Student: The target is a bacterial methylated-DNA--[protein]-cysteine S-methyltransferase: MKKYPPFYQKAWKACMTIPPGQTRSYKWLAARAGNPKAARAAAIAMKNNPFAPLVPCHRVIRSDGSLGGYSGPGGIKRKMRLLRKESQRKKSNQ

The starting minibinder is: QPGFSPNMSPREFSRLVAAAMDARDPEAYRRGIEALRRMGKRMGNEELMRLMVRRLQRILREAEEEQRAQ

This is the structural model for those sequences.
Amino acid sequence: MKKYPPFYQKAWKACMTIPPGQTRSYKWLAARAGNPKAARAAAIAMKNNPFAPLVPCHRVIRSDGSLGGYSGPGGIKRKMRLLRKESQRKKSNQ
Amino acid sequence: QPGFSPNMSPREFSRLVAAAMDARDPEAYRRGIEALRRMGKRMGNEELMRLMVRRLQRILREAEEEQRAQ
């Protein structure tokens, strides 16, 4: 039986708390997932996200503001589109 | 229904969910919920699966409300 590492699951859970229209860094995600030094592992967890866009990994970006990658359908172009659409709706509950 | 199956890969599941959300298709959402529950048994993370099911159920209800408003 294959299981994802507990850290990945914690990272996905933390990722689900990011509202539409907002972004967080991989460093933030690692800290929220319980290991603040593991930003690279958090990035890998987002790459291995089996539930995009339900787990909204498109909302996690690099600390310098660059997009990084996107594992969801449509690749980096879809990540850009989703972020642009969400930022135009300045709502915490949509 | 094509696509959603208990043995599908995570990448394949993500593609189908994204397509269902783009099409706003309640039937596809229902099949996605069923598939997600079965995948959860393989992955062994009941809490995460429960959160994911709740989110997809909310999306389904919003799509159904939208249809009734049209």

Where do they meet?

Tutor: Binder helices 1 and 3 cover the target's hydrophobic P50–V55 loop and nearby W12 and M16, flanked by its basic K13 and R78. Every structure and outcome here is a computer prediction, without lab measurement.

Student: Does R55I, in helix 3, push affinity up or down?

Tutor: Neither, by prediction. R55 hydrogen-bonds to the target's M16 and L54 backbones but lies near its positive R59. Isoleucine only touches M16, so lost bonds and relieved repulsion may cancel. The starting design remains the incumbent, our best so far.

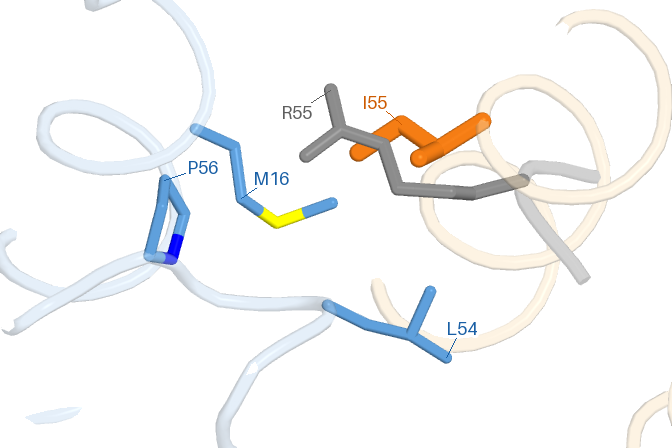
R55I near target M16, L54 and P56, with the old side chain gray, the new orange and target residues blue. These views use one predicted model apiece and draw its polar contacts as dashes; some don't hold up in repeat predictions, and the text doesn't count them.

Student: Is the S14G variant, in helix 1, stronger than the incumbent?

Tutor: Yes, predicted stronger, and it takes over. Serine hydrogen-bonds to the target's P50 and A52 backbones, while glycine only grazes them. Perhaps a side chain is cramped in this arrangement.

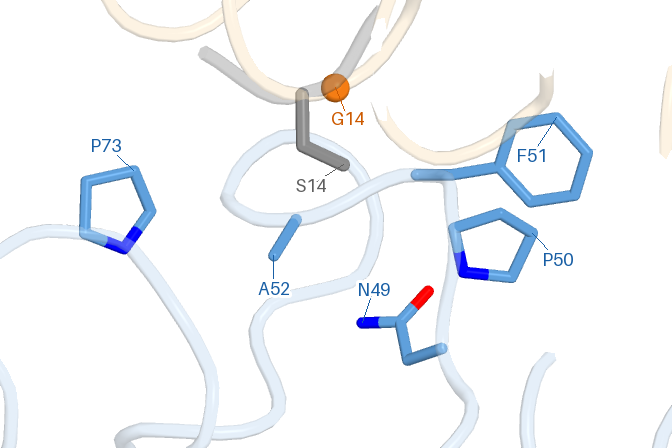
S14G beside the target's N49–A52 and P73.

Student: After E47Q, in helix 3, is binding more or less avid?

Tutor: Less avid in the model. A salt bridge to target K13 becomes a hydrogen bond, suggesting that the charge matters. E47 stays.

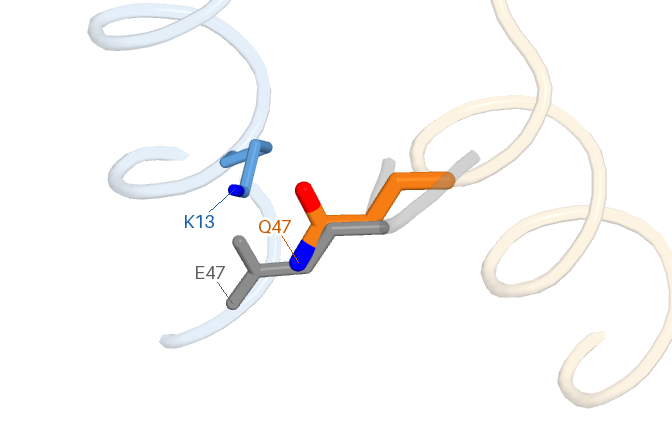
E47Q beside target K13.

Student: Which way does the loop mutation N45D move affinity?

Tutor: Up, computationally, so it is kept. Asparagine hydrogen-bonds to target Q9. Aspartate holds Q9 through a backbone bond and adds a salt bridge to target K13, which apparently welcomes another acid.

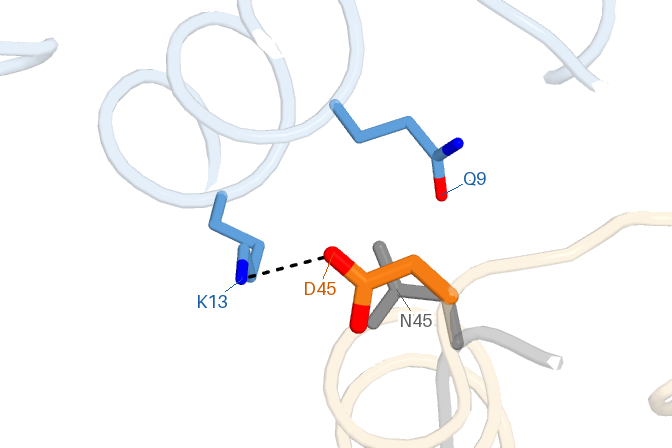
N45D with target Q9 and K13.

Student: Does R31A, in helix 2, make a stronger binder?

Tutor: Yes, predicted stronger, and it joins the incumbent. Neither residue steadily touches the target, so contacts don't explain it.

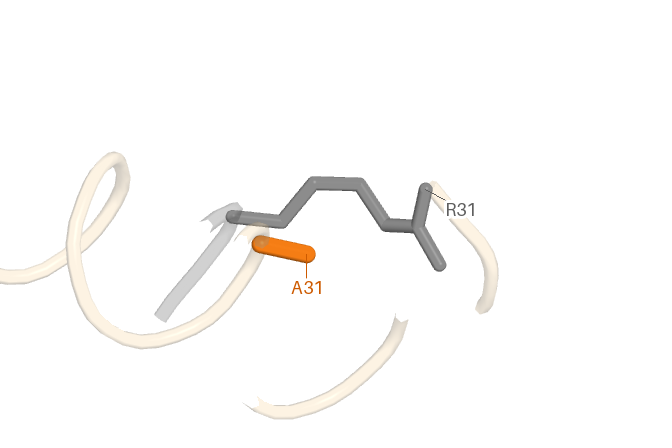
R31A, with no target residue close enough to show.

Student: Is binding more or less avid with the reversal G14S?

Tutor: Less, the model says. Serine regains its bond to the target's A52 backbone, but binder F13 and V17 lose target F51 and L54. It may nudge the helix off those hydrophobic partners. G14 stays.

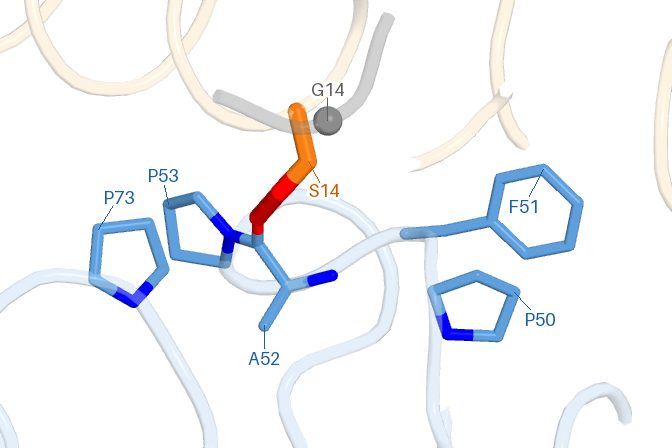
G14S near the target's P50–P53 and P73.

Student: Do P10T, V17W, M21Y and R58Y together raise or lower affinity?

Tutor: They lower predicted affinity and are dropped. T10 adds a hydrogen bond to target Y4, W17 keeps target L54, Y21 trades L54 for target L82, and Y58 reaches target Q94. But binder L51 loses target K13 and M16. No single mutation can be blamed.

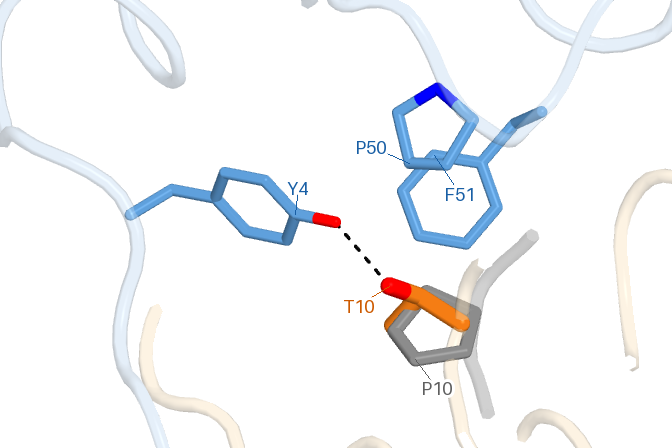
P10T with target Y4, P50 and F51.

Student: Is the variant with R11S, G14D, L48T and L56Q stronger?

Tutor: No, predicted far weaker, and discarded. It finds no reliable docking position. Binder L48 normally rests against target W12 and K13, and L56 against target L54. Making both polar plausibly hurts, though the mutations at 11 and 14, by target P50, could too.

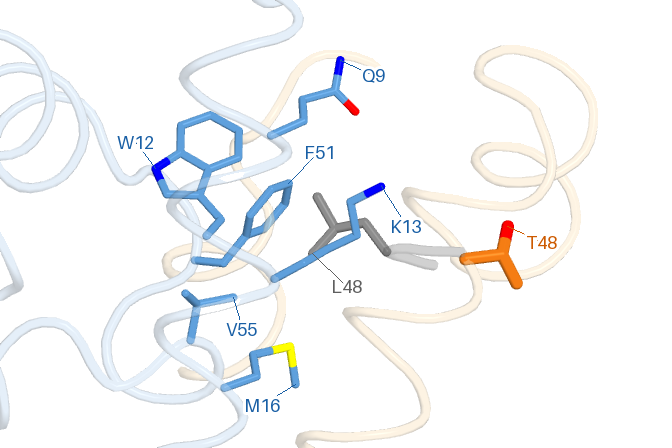
L48T overlaid on the earlier pose, near target W12, K13, M16 and F51.

Student: Does A18E, in helix 1, make binding more or less avid?

Tutor: Less avid, as modelled, so A18 stays. Alanine skims target A52 and P53. Glutamate contacts P53 and pairs with target R78, but binder F13 loses target F51, which may outweigh the salt bridge.

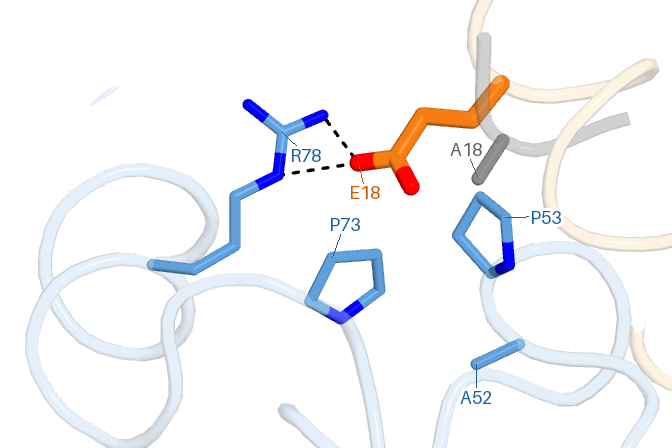
A18E near target A52, P53, P73 and R78.

Student: Do G14S and the loop mutation G44P send affinity up or down?

Tutor: Far down, by prediction, so neither is kept. S14 bonds to the target's loop backbone, and P44 meets target Y4 and Q9. Yet binder F13 loses target F51, as with G14S alone, and binder L51 loses target K13.

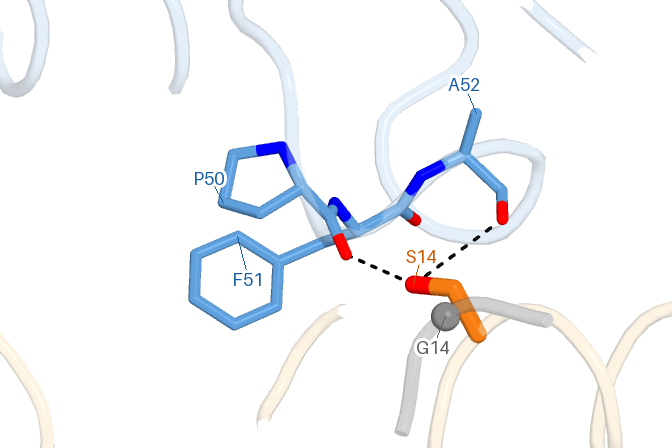
G14S beside target P50, F51 and A52.

Student: Is G44P alone stronger than the incumbent?

Tutor: No, predicted weaker, and set aside. Like glycine, proline only brushes target Q9, while binder L51 loses target M16. Proline restricts the backbone, perhaps awkwardly for this loop.

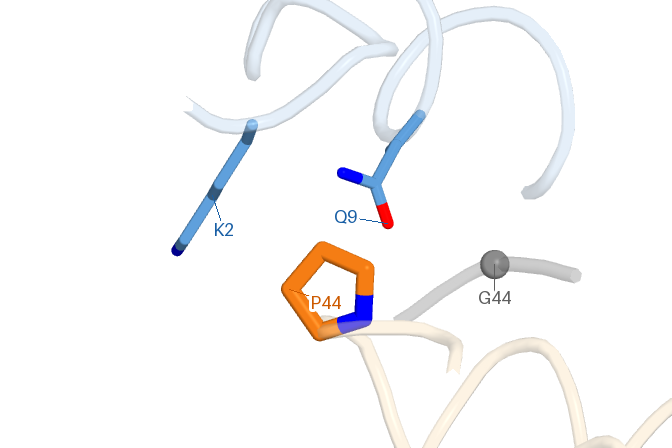
G44P near target K2 and Q9, with the old binder overlaid on the new pose.

Student: With M43P and G44P together, is binding more or less avid?

Tutor: More avid in the model, and both carry forward. M43 gives up target F51, but P44 and binder M39 now lie against it. Since G44P alone loses, P43 seems to reshape the loop to suit its neighbour.

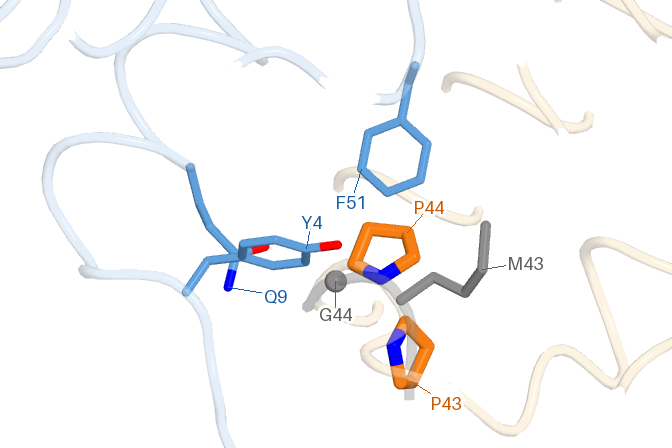
M43P and G44P near target Y4, Q9 and F51.

Student: What does P10I, in helix 1, do to affinity?

Tutor: Predicted affinity falls sharply, so P10 stays. Proline sits against target P50 and F51, whereas isoleucine has no stable partner and the binder shifts. The compact ring probably helps seat the helix.

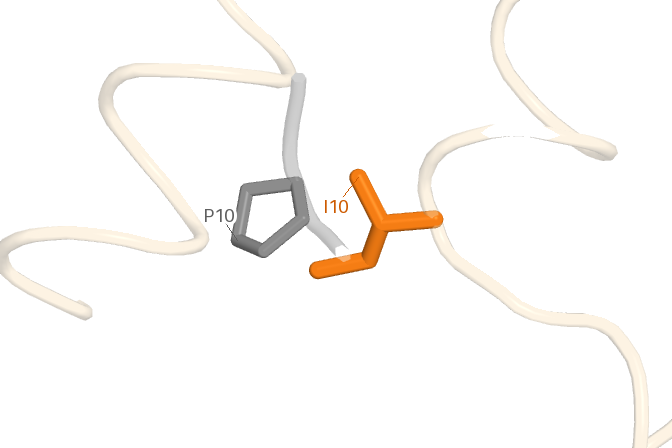
P10I, with the old binder overlaid on the new pose and no target residue close enough to show.

Student: Is the variant with G14S, A18E, Y29G and A31R stronger?

Tutor: Yes, predicted stronger, and all four are kept. S14 now hydrogen-bonds to target R78 instead of the loop backbone, and E18 pairs with target R78 and R81. Binder V17 gains target P53 and L54, while 29 and 31 have no steady contact. G14S and A18E each lose in earlier settings, so context seems decisive, but no mutation earns separate credit.

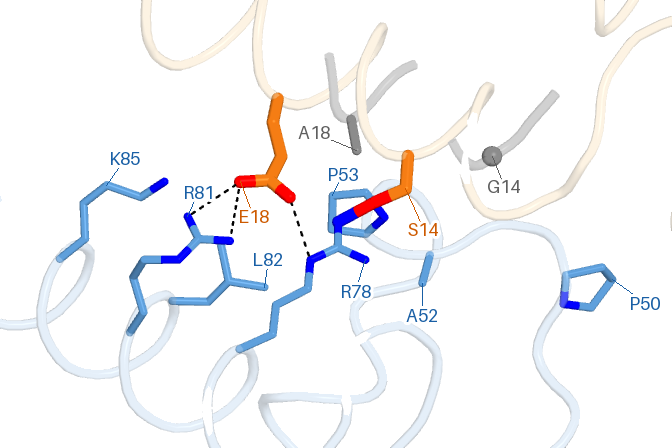
G14S and A18E near target P53, R78, R81 and K85.

Student: After L36N and K41A, is binding more or less avid?

Tutor: Much less avid, computationally, so both go. Binder L36 grazes target L54, and K41 the target's N-terminus. N36 brushes target P50 and F51 instead, and A41 has no lasting contact. Such light contacts explain little, though a polar 36 might disturb the binder's core.

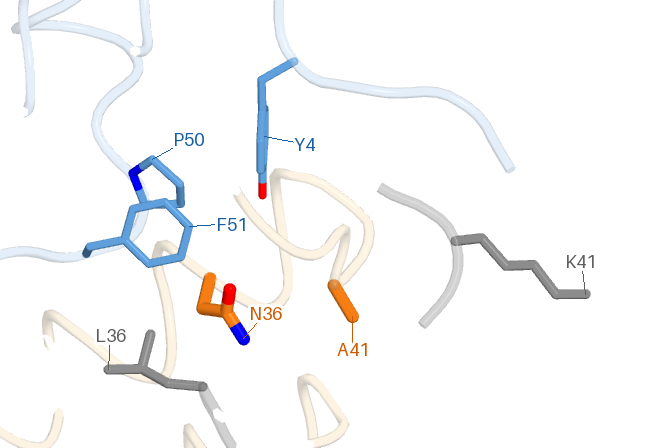
L36N and K41A near target Y4, P50 and F51, with the old binder overlaid on the new pose.

Student: Does G32A, in helix 2, move affinity up or down?

Tutor: Neither, the model suggests, and the incumbent stands. Position 32 has no steady target contact either way, although binder L36 gains target F51.

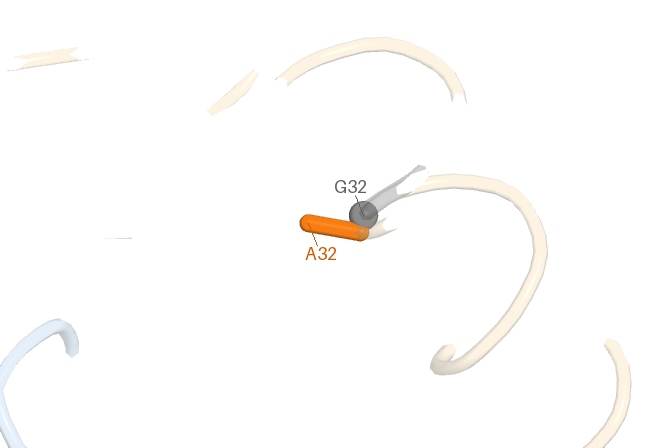
G32A, with no target residue close enough to show.

Student: Do F13L and L51Y make a stronger binder?

Tutor: No, predicted far weaker, and both are rejected. Binder F13 contacts target F51 and L54, but leucine holds neither, and the pose moves. Y51 keeps the leucine's partners, target K13 and M16. The lost aromatic ring is a suspect, though tyrosine's bulk could contribute.

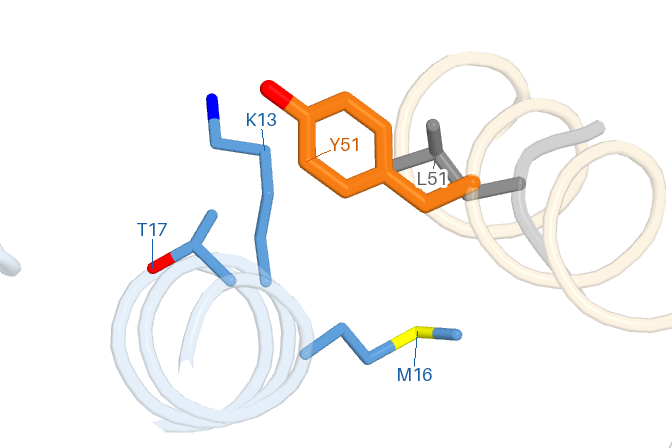
L51Y beside target K13, M16 and T17.

Student: With E47H, L51K, R55L and L56I, is binding more or less avid?

Tutor: Far less avid by prediction, with no dependable pose. Target K13 loses an acidic partner and gains a lysine neighbour, plausibly a repulsive one. Binder contacts with target M16 and L54 are also at stake, so blame is unresolved.

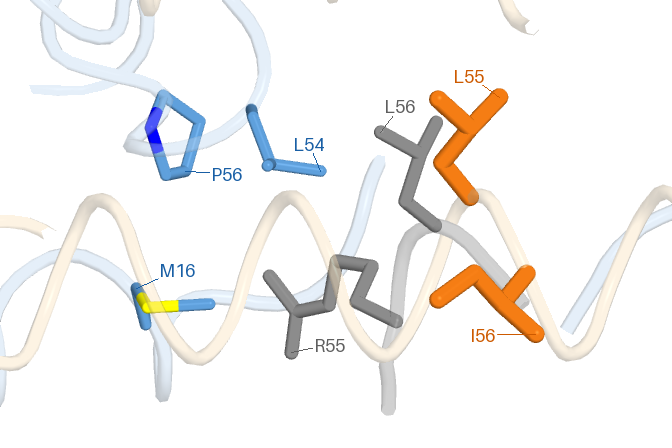
R55L and L56I overlaid on the earlier pose, near target M16, L54 and P56.

Student: Which design is best overall?

Tutor: The incumbent, predicted to bind far better than the start. Its net mutations are A18E, Y29G, M43P, G44P and N45D: QPGFSPNMSPREFSRLVEAAMDARDPEAGRRGIEALRRMGKRPPDEELMRLMVRRLQRILREAEEEQRAQ

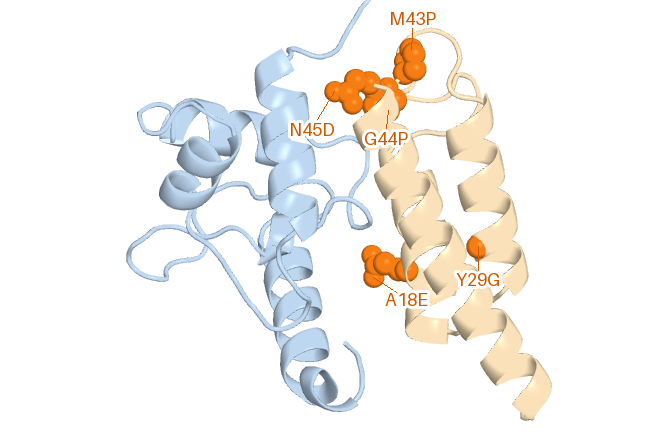
The final complex, with the target pale blue, the binder pale orange and changed side chains as orange spheres.

Student: What does this target want from a binder?

Tutor: The predictions favor a hydrophobic centre with acidic edges. Binder P10, F13, V17, M39, P44, M52 and L56 cover the target's P50–V55 loop, while binder L48 and L51 cover its W12, K13 and M16. Some of these roles rest on contacts alone.

At one edge, binder D45 and E47 pair with target K13. At the other, binder E18 and D22 meet target R78, R81, K85 and R89. S14 and E18 are favored only within their four-mutation set, and P44 only alongside P43.

The predictions argue against neutralizing E47, replacing P10 with isoleucine, and combinations that shrink F13 or make the helix 3 leucines polar. They also disfavor adding a salt bridge or hydrogen bond where it costs hydrophobic packing around target F51.